Nanobody edits against a bacterial PatA-like domain

The binder covered a mostly helical surface on a bacterial protein containing a PatA-like N-terminal domain. A helix with exposed methionines and leucines ran through the site, with a loop at its start, a second helix alongside and charged residues around the rim. The binder was a 126-residue nanobody, numbered here sequentially along its chain rather than by an antibody scheme.

Target sequence: MNMARSGKISSGMSGELIYINPVELFQLINSGGKSGKVDLIFHDGHATILFKEGEIIHASFADLKGKEALFALLSKRKGSFTYNTELAKKYEDLPVLGGFMGLLMEGLQRLDEEQGK

Starting design: QVQLVESGGGLVQAGGSLRLSCAASGRTFSTYNMGWFRQAQGKEREFVATISWGNGSTYYTNSVKGRFTISRDDATNTVYLQMNSLKPEDTAIYYCAAFRLLLLPGRSVKRYVDYWGQGTQVTVSS

Folding the sequences together gives this model.
């Protein structure tokens, strides 16, 4: 894992999604109750996910926003990410998109339906 | 023996309300995320609502948001689904579900649920 262990780093922590896919990465952030910004880079677009205390308060991917952006990410396996633990003050009062586990459950159900069960 | 047993289903006219209960026995579920799923005739079982253990965060599928409320009472090991403004399309067998584990990539959502109830029928007439 290529994440830094301590201190503030100008670029934050980063890695490749072939080693930790978006579902795994988001679950680790959620289970740790962590806050911050995840940027994901794919050949077909850029995604941003904001976490506050483990809950998702913002998601965007290309032209998609909210849970639709999140759901589009769950099948992604190639690309890179950067996780910055600082959450800009202007975002601290955004409401959660919904309870993380329910969001993930519905997103994975949709993915199963798209792939034929 | 561990069981989840749903109750409170029945026949109701459109616009009506029902409250489903899910009584758990054989173990405590206070550290489980709890949820409701439903299955209409001829369709796959679909997600309805969840309530997380710990912080109690809730999430609802779009078609029930604003009409259904999930709640839990850990002292009585019971989960509830209050269903208001019922529509004929809400007709289904409703299943209680319990799950604890991190979701594993590539697995069906059905396989992430550790315990299922037997279901209770809800029928909404027009």
């Amino acid at each position: 894992m290529n994440m830094a262990r301590s201190g503030k780093i100008s670029s934050g922590m980063s890695g490749e999604l072939i080693y930790i896919n978006p579902v795994e990465l988001f679950q680790l952030i959620n289970s740790g109750g962590k806050s911050g910004k995840v940027d994901l880079i794919f050949h077909d677009g850029h995604a941003t996910i904001l976490f506050k205390e483990g809950e998702i308060i913002h998601a965007s991917f290309a032209d998609l926003k909210g849970k639709e952006a999140l759901f589009a990410l769950l099948s992604k396996r190639k690309g890179s990410f950067t996780y910055n633990t600082e959450l800009a003050k202007k975002y601290e009062d955004l409401p959660v998109l919904g309870g993380f586990m329910g969001l993930l459950m519905e997103g994975l159900q949709r993915l199963d339906e798209e792939q034929g069960k | 023996q561990v069981q989840l047993v749903e109750s409170g289903g029945g026949l109701v006219q459109a616009g009506g309300s029902l409250r489903l209960s899910c009584a758990a026995s054989g173990r405590t579920f206070s550290t489980y995320n709890m949820g409701w799923f439903r299955q209409a005739q001829g369709k796959e079982r679909e997600f309805v609502a969840t309530i997380s253990w710990g912080n109690g965060s809730t999430y609802y599928t779009n078609s029930v948001k604003g009409r259904f409320t999930i709640s839990r009472d850990d002292a009585t090991n019971t989960v509830y689904l209050q269903m208001n403004s019922l529509k004929p399309e809400d007709t289904a067998i409703y299943y209680c579900a319990a799950f604890r584990l991190l979701l594993l990539p590539g697995r069906s959502v059905k396989r992430y649920v550790d315990y299922w109830g037997q279901g209770t029928q809800v029928t909404v007439s027009s």

Every structure and outcome below was computed, and no binding was measured. At the start, the binder's CDR2 lay against target E55, K67 and the stretch from G98 to E106. Framework residues F37 and F47 covered target M105, while CDR3 reached from target M101 across to Q27. Each step edited the baseline, the best design up to that point, and was compared with it.

Step 1 made Y59L in CDR2, and the design ranked far lower. The tyrosine had lain along target G98, G99, G102, L103 and E106, hydrogen bonding to K67 and E106. The variant could not be placed reliably on the target. Glycines leave a shallow surface that suits a flat ring, and leucine probably matched neither that shape nor the hydroxyl's polar role.

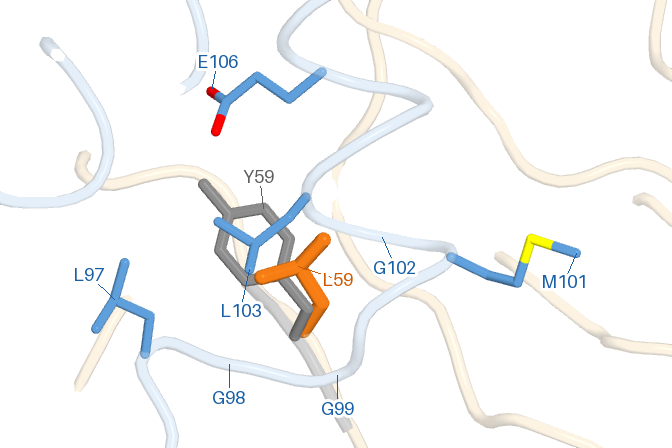
Y59L, laid onto the earlier pose near target G99, G102 and E106, with the old side chain gray, the new one orange and target residues blue. These views use one predicted model apiece and draw its polar contacts as dashes; some don't hold up in repeat predictions, and the text doesn't count them.

Step 2 introduced F99S in CDR3, which was computed to be highly unfavorable. The phenylalanine had rested against target M101 and M105, whose flexible, nonpolar side chains fit well around aromatic rings. With serine, no dependable pose emerged, plausibly because so small and polar a residue left the methionines uncovered.

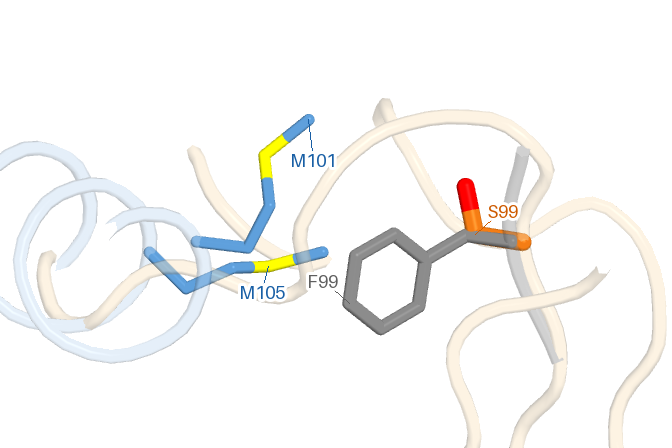
F99S, laid onto the earlier pose beside target M101 and M105.

With N55Y in CDR2, step 3, the modelled interface deteriorated sharply. The asparagine had hydrogen bonded to target E55, and the variant's placement was too uncertain to read contacts from. The bulky ring may have been hard to accommodate at this polar edge.

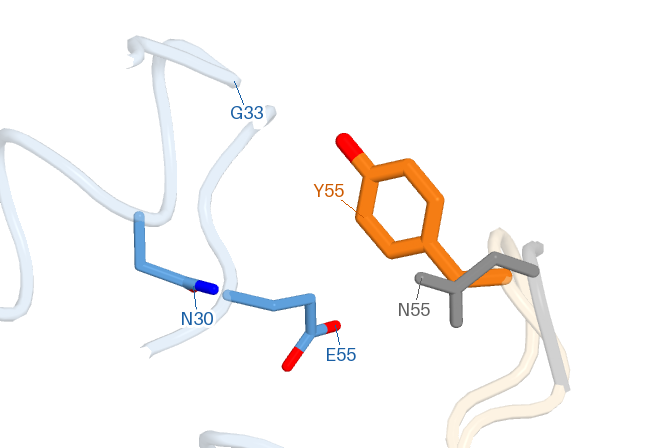
N55Y with target N30, G33 and E55.

Step 4, V109I in CDR3, left the ranking essentially unchanged. Isoleucine kept the valine's contact with target Q109 and its backbone hydrogen bond to D112, and also reached L108. Elsewhere, binder L101 met target M101 while binder L102 left Q27. The extra methyl group appeared to fit without net benefit, and the edit was not kept.

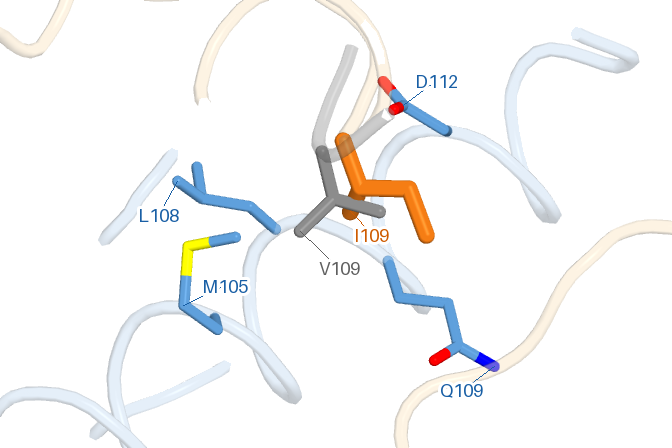
V109I among target M105, L108, Q109 and D112.

Step 5 tried F99N, and the design ranked far below the baseline. As with serine, the prediction gave no trustworthy complex. Asparagine is larger but still polar, which supported the inference that target M101 and M105 needed a sizeable nonpolar partner here.

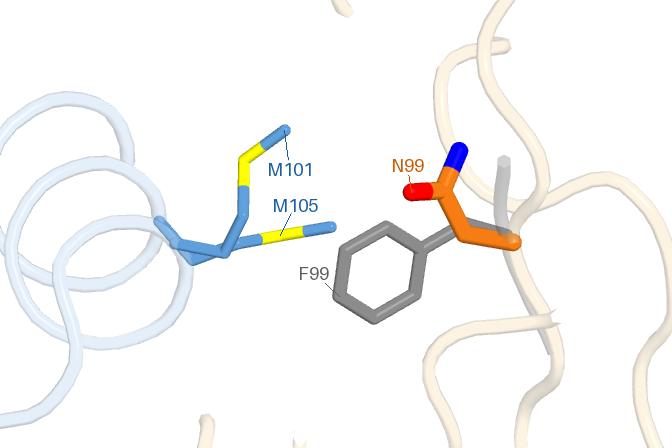
F99N, laid onto the earlier pose next to target M101 and M105.

Step 6 combined N55K+L102D+L103W and ranked about level with the baseline. Lysine gave up the hydrogen bond to target E55 and only grazed E53. In CDR3, aspartate lost the leucine's contact with target Q27, and tryptophan exchanged a backbone hydrogen bond to Q27 for contact with V23. Binder L101 meanwhile settled against target M101 and L104, so gains may have offset losses. The set was dropped, though it suggested that the missing E55 bond alone did not explain step 3.

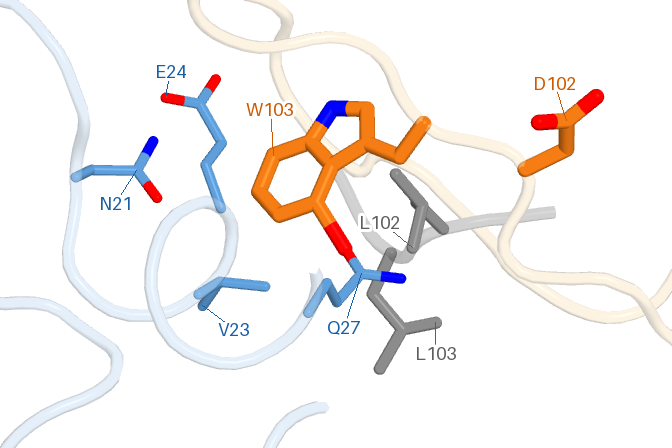
L103W and L102D near target V23, E24 and Q27, with the old binder laid onto the new pose.

Step 7 made S57R in CDR2, and the modelled interface improved. Serine had offered only a hydrogen bond to target E55. Arginine formed a salt bridge with that glutamate and lay against both it and V96, so charge pairing and added nonpolar contact could each have helped. This design became the baseline.

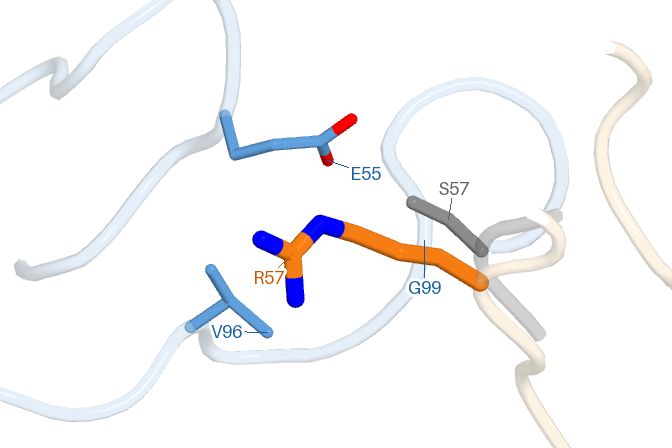
S57R beside target E55, V96 and G99.

Step 8, F99I+L102Y+P105Y in CDR3, ranked lower. Isoleucine still touched both target methionines. In the new baseline, binder L102 had lain against target M101, L104 and M105 and made a backbone hydrogen bond to Q27, whereas tyrosine merely brushed Q27. At binder position 105, contact shifted from target V23 to N21, and binder T61 lost its hydrogen bond to target E106. Reduced nonpolar cover was a plausible cause, but no edit was isolated and none was kept.

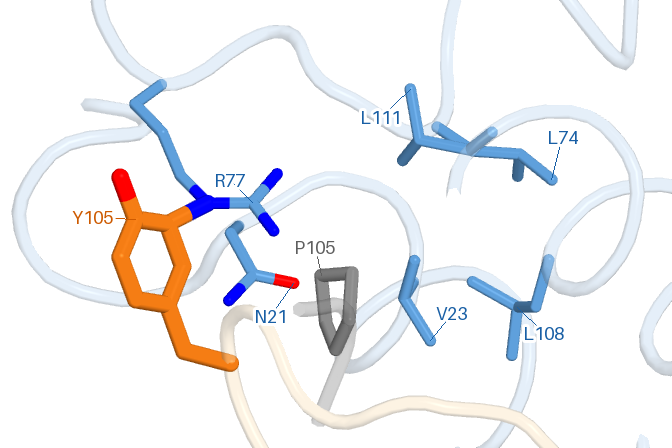
P105Y with target N21, V23, R77 and L111.

Step 9 paired L102F+V109H and was computed to be unfavorable. Phenylalanine, like tyrosine before it, lost the leucine's nonpolar contacts and hardly reached target Q27. Histidine preserved the valine's contacts with target M105, Q109 and D112, although binder F47 lost its backbone hydrogen bond to Q109. The ring at position 102 may have fitted poorly, but the histidine could also have contributed.

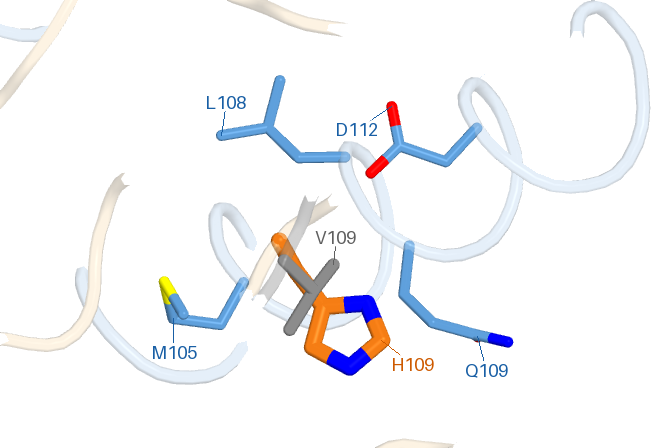
V109H among target M105, L108, Q109 and D112.

In step 10, N33A+L102G, the modelled interface deteriorated. Alanine in CDR1 still touched target M101, as asparagine had. Glycine retained the backbone hydrogen bond to target Q27 but had no side chain to cover M101, L104 and M105. Lost packing or a more flexible loop could have mattered, as could the smaller residue in CDR1. R57 remained the only edit carried forward.

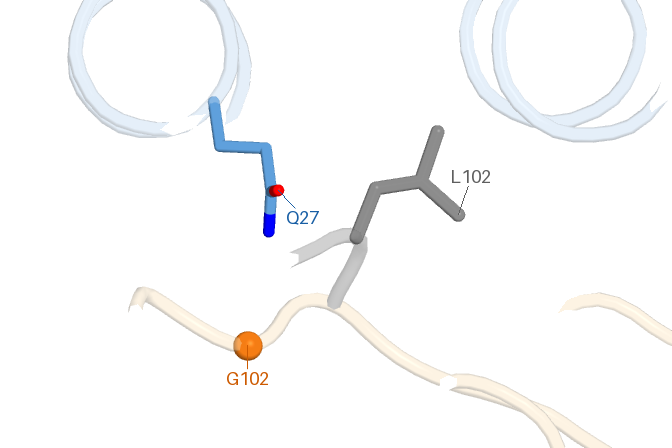
L102G near target Q27, with the old binder laid onto the new pose.

Step 11 applied N33D+R57P+L102S, and the design ranked higher. Aspartate stayed against target M101. Proline gave up the salt bridge but remained against target E55 and V96 and added G99, while serine made no consistent contact. Binder Y112 gained target L104, but binder N55 lost its hydrogen bond to E55 and binder V109 let go of Q109 and D112. With so much lost, the contacts did not readily explain the gain, though proline may have stiffened CDR2 in a useful shape. All three edits entered the baseline, which showed that the leucine at binder position 102 was replaceable in this setting.

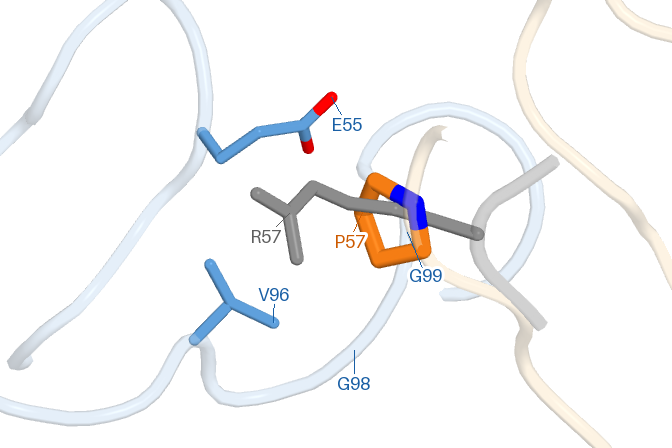
R57P against target E55, V96, G98 and G99.

Step 12, D33E+P57E+F99M, made no appreciable difference to the ranking. Glutamate at binder position 33 still met target M101, and methionine covered M101 and M105 as phenylalanine had. Glutamate at position 57 lost target G99 but kept E55 and V96, despite sharing the charge of E55. Binder N55 regained its hydrogen bond, and binder Y59 and L101 picked up target G98 and F100, respectively. The set was not kept, but it suggested that position 57 did not need a positive charge and that position 99 did not need a ring.

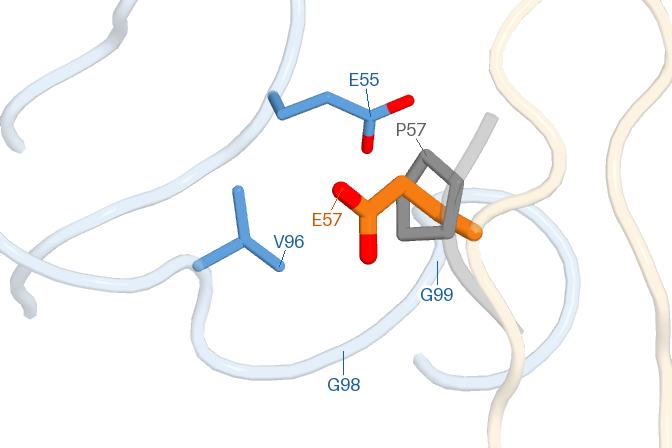
P57E near target E55, V96, G98 and G99.

Step 13 brought in D33R+P57A+V109I and ranked much lower. The replaced residues had touched target M101, the E55, V96 and G99 patch, and M105, respectively, and the variant found no convincing pose. V109I had been neutral on an earlier baseline, so suspicion fell more on the long, charged arginine beside target M101 or the loss of the proline ring. Their effects could not be separated.

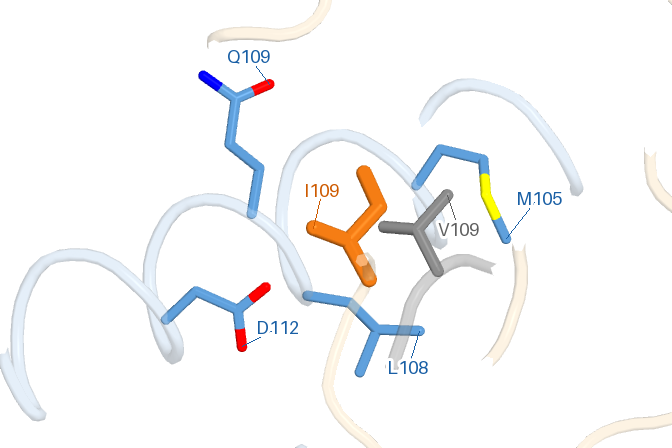
V109I beside target M105, L108, Q109 and D112.

Step 14, T58S+Y59M in CDR2, was computed to be strongly unfavorable. Threonine had made a backbone-to-backbone hydrogen bond with target G99, while tyrosine had bonded to K67 and lain against G102, L103 and E106. The variant's position on the target was unresolved. Serine could in principle keep a backbone bond, so in light of step 1 the loss of tyrosine was the likelier cause.

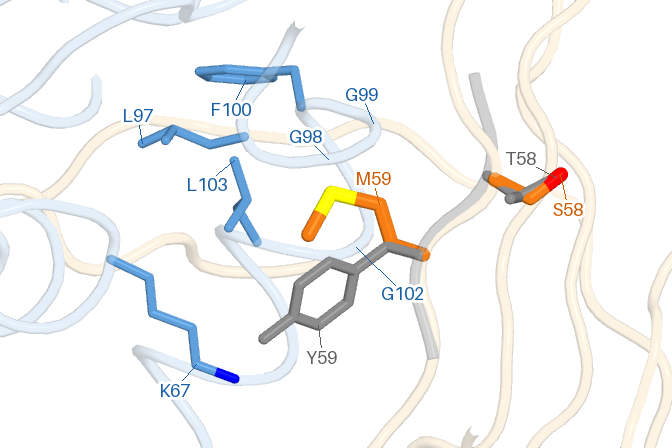
Y59M and T58S, laid onto the earlier pose near target K67, G99, G102 and L103.

Step 15 made Y32N+L101F, and the modelled interface improved. Neither residue at CDR1 position 32 held a lasting contact with the target. In CDR3, leucine had only skimmed target S31, whereas phenylalanine lay against Q27, L28 and S31. Binder P105 lost contact with target E24. The ring's broader cover of this helix was the more direct explanation, although an indirect effect of Y32N was not excluded. Both edits were kept.

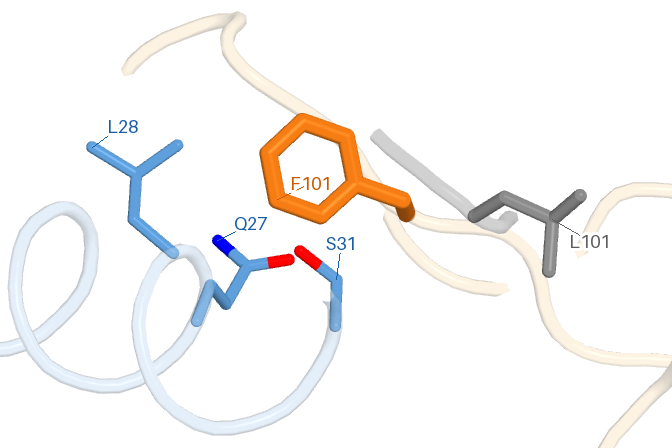
L101F against target Q27, L28 and S31.

The design from step 15 was the best overall. It carried Y32N+N33D+S57P+L101F+L102S relative to the start, ranked far higher, and had a confidently predicted interface.

Final design: QVQLVESGGGLVQAGGSLRLSCAASGRTFSTNDMGWFRQAQGKEREFVATISWGNGPTYYTNSVKGRFTISRDDATNTVYLQMNSLKPEDTAIYYCAAFRFSLLPGRSVKRYVDYWGQGTQVTVSS

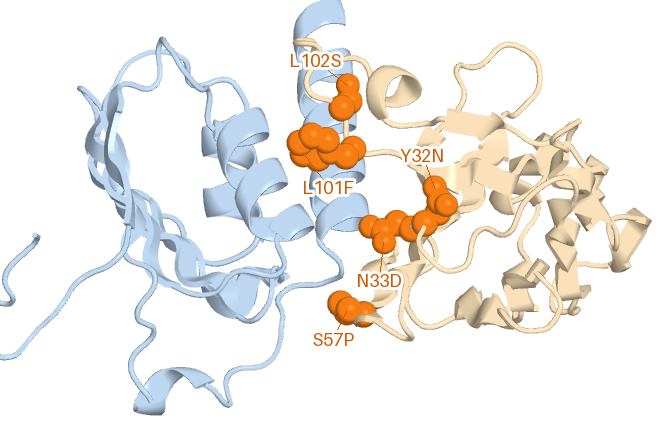
The final complex, with the target pale blue, the binder pale orange and side chains that differ from the start as orange spheres.

The predictions favored a binder that covered target M101 and M105 with nonpolar side chains. Phenylalanine at binder position 99 did this, and methionine was tolerated there in combination. Binder F37, F47 and Y112 added cover of M105 but were never varied. Along the glycine-rich start of that helix, the predictions favored tyrosine at binder position 59, with its hydroxyl near target K67 and the backbone of neighboring T58 paired with G99.

At the edges, the higher-ranking designs reached target V96 with arginine or proline at binder position 57, and the best laid an aromatic ring at position 101 against target Q27, L28 and S31. The choices to avoid were small or polar residues at binder position 99, leucine and probably methionine at 59, and tyrosine at 55. Aromatic residues or glycine at 102, and arginine at 33, were also suspect, although they were seen only alongside other edits.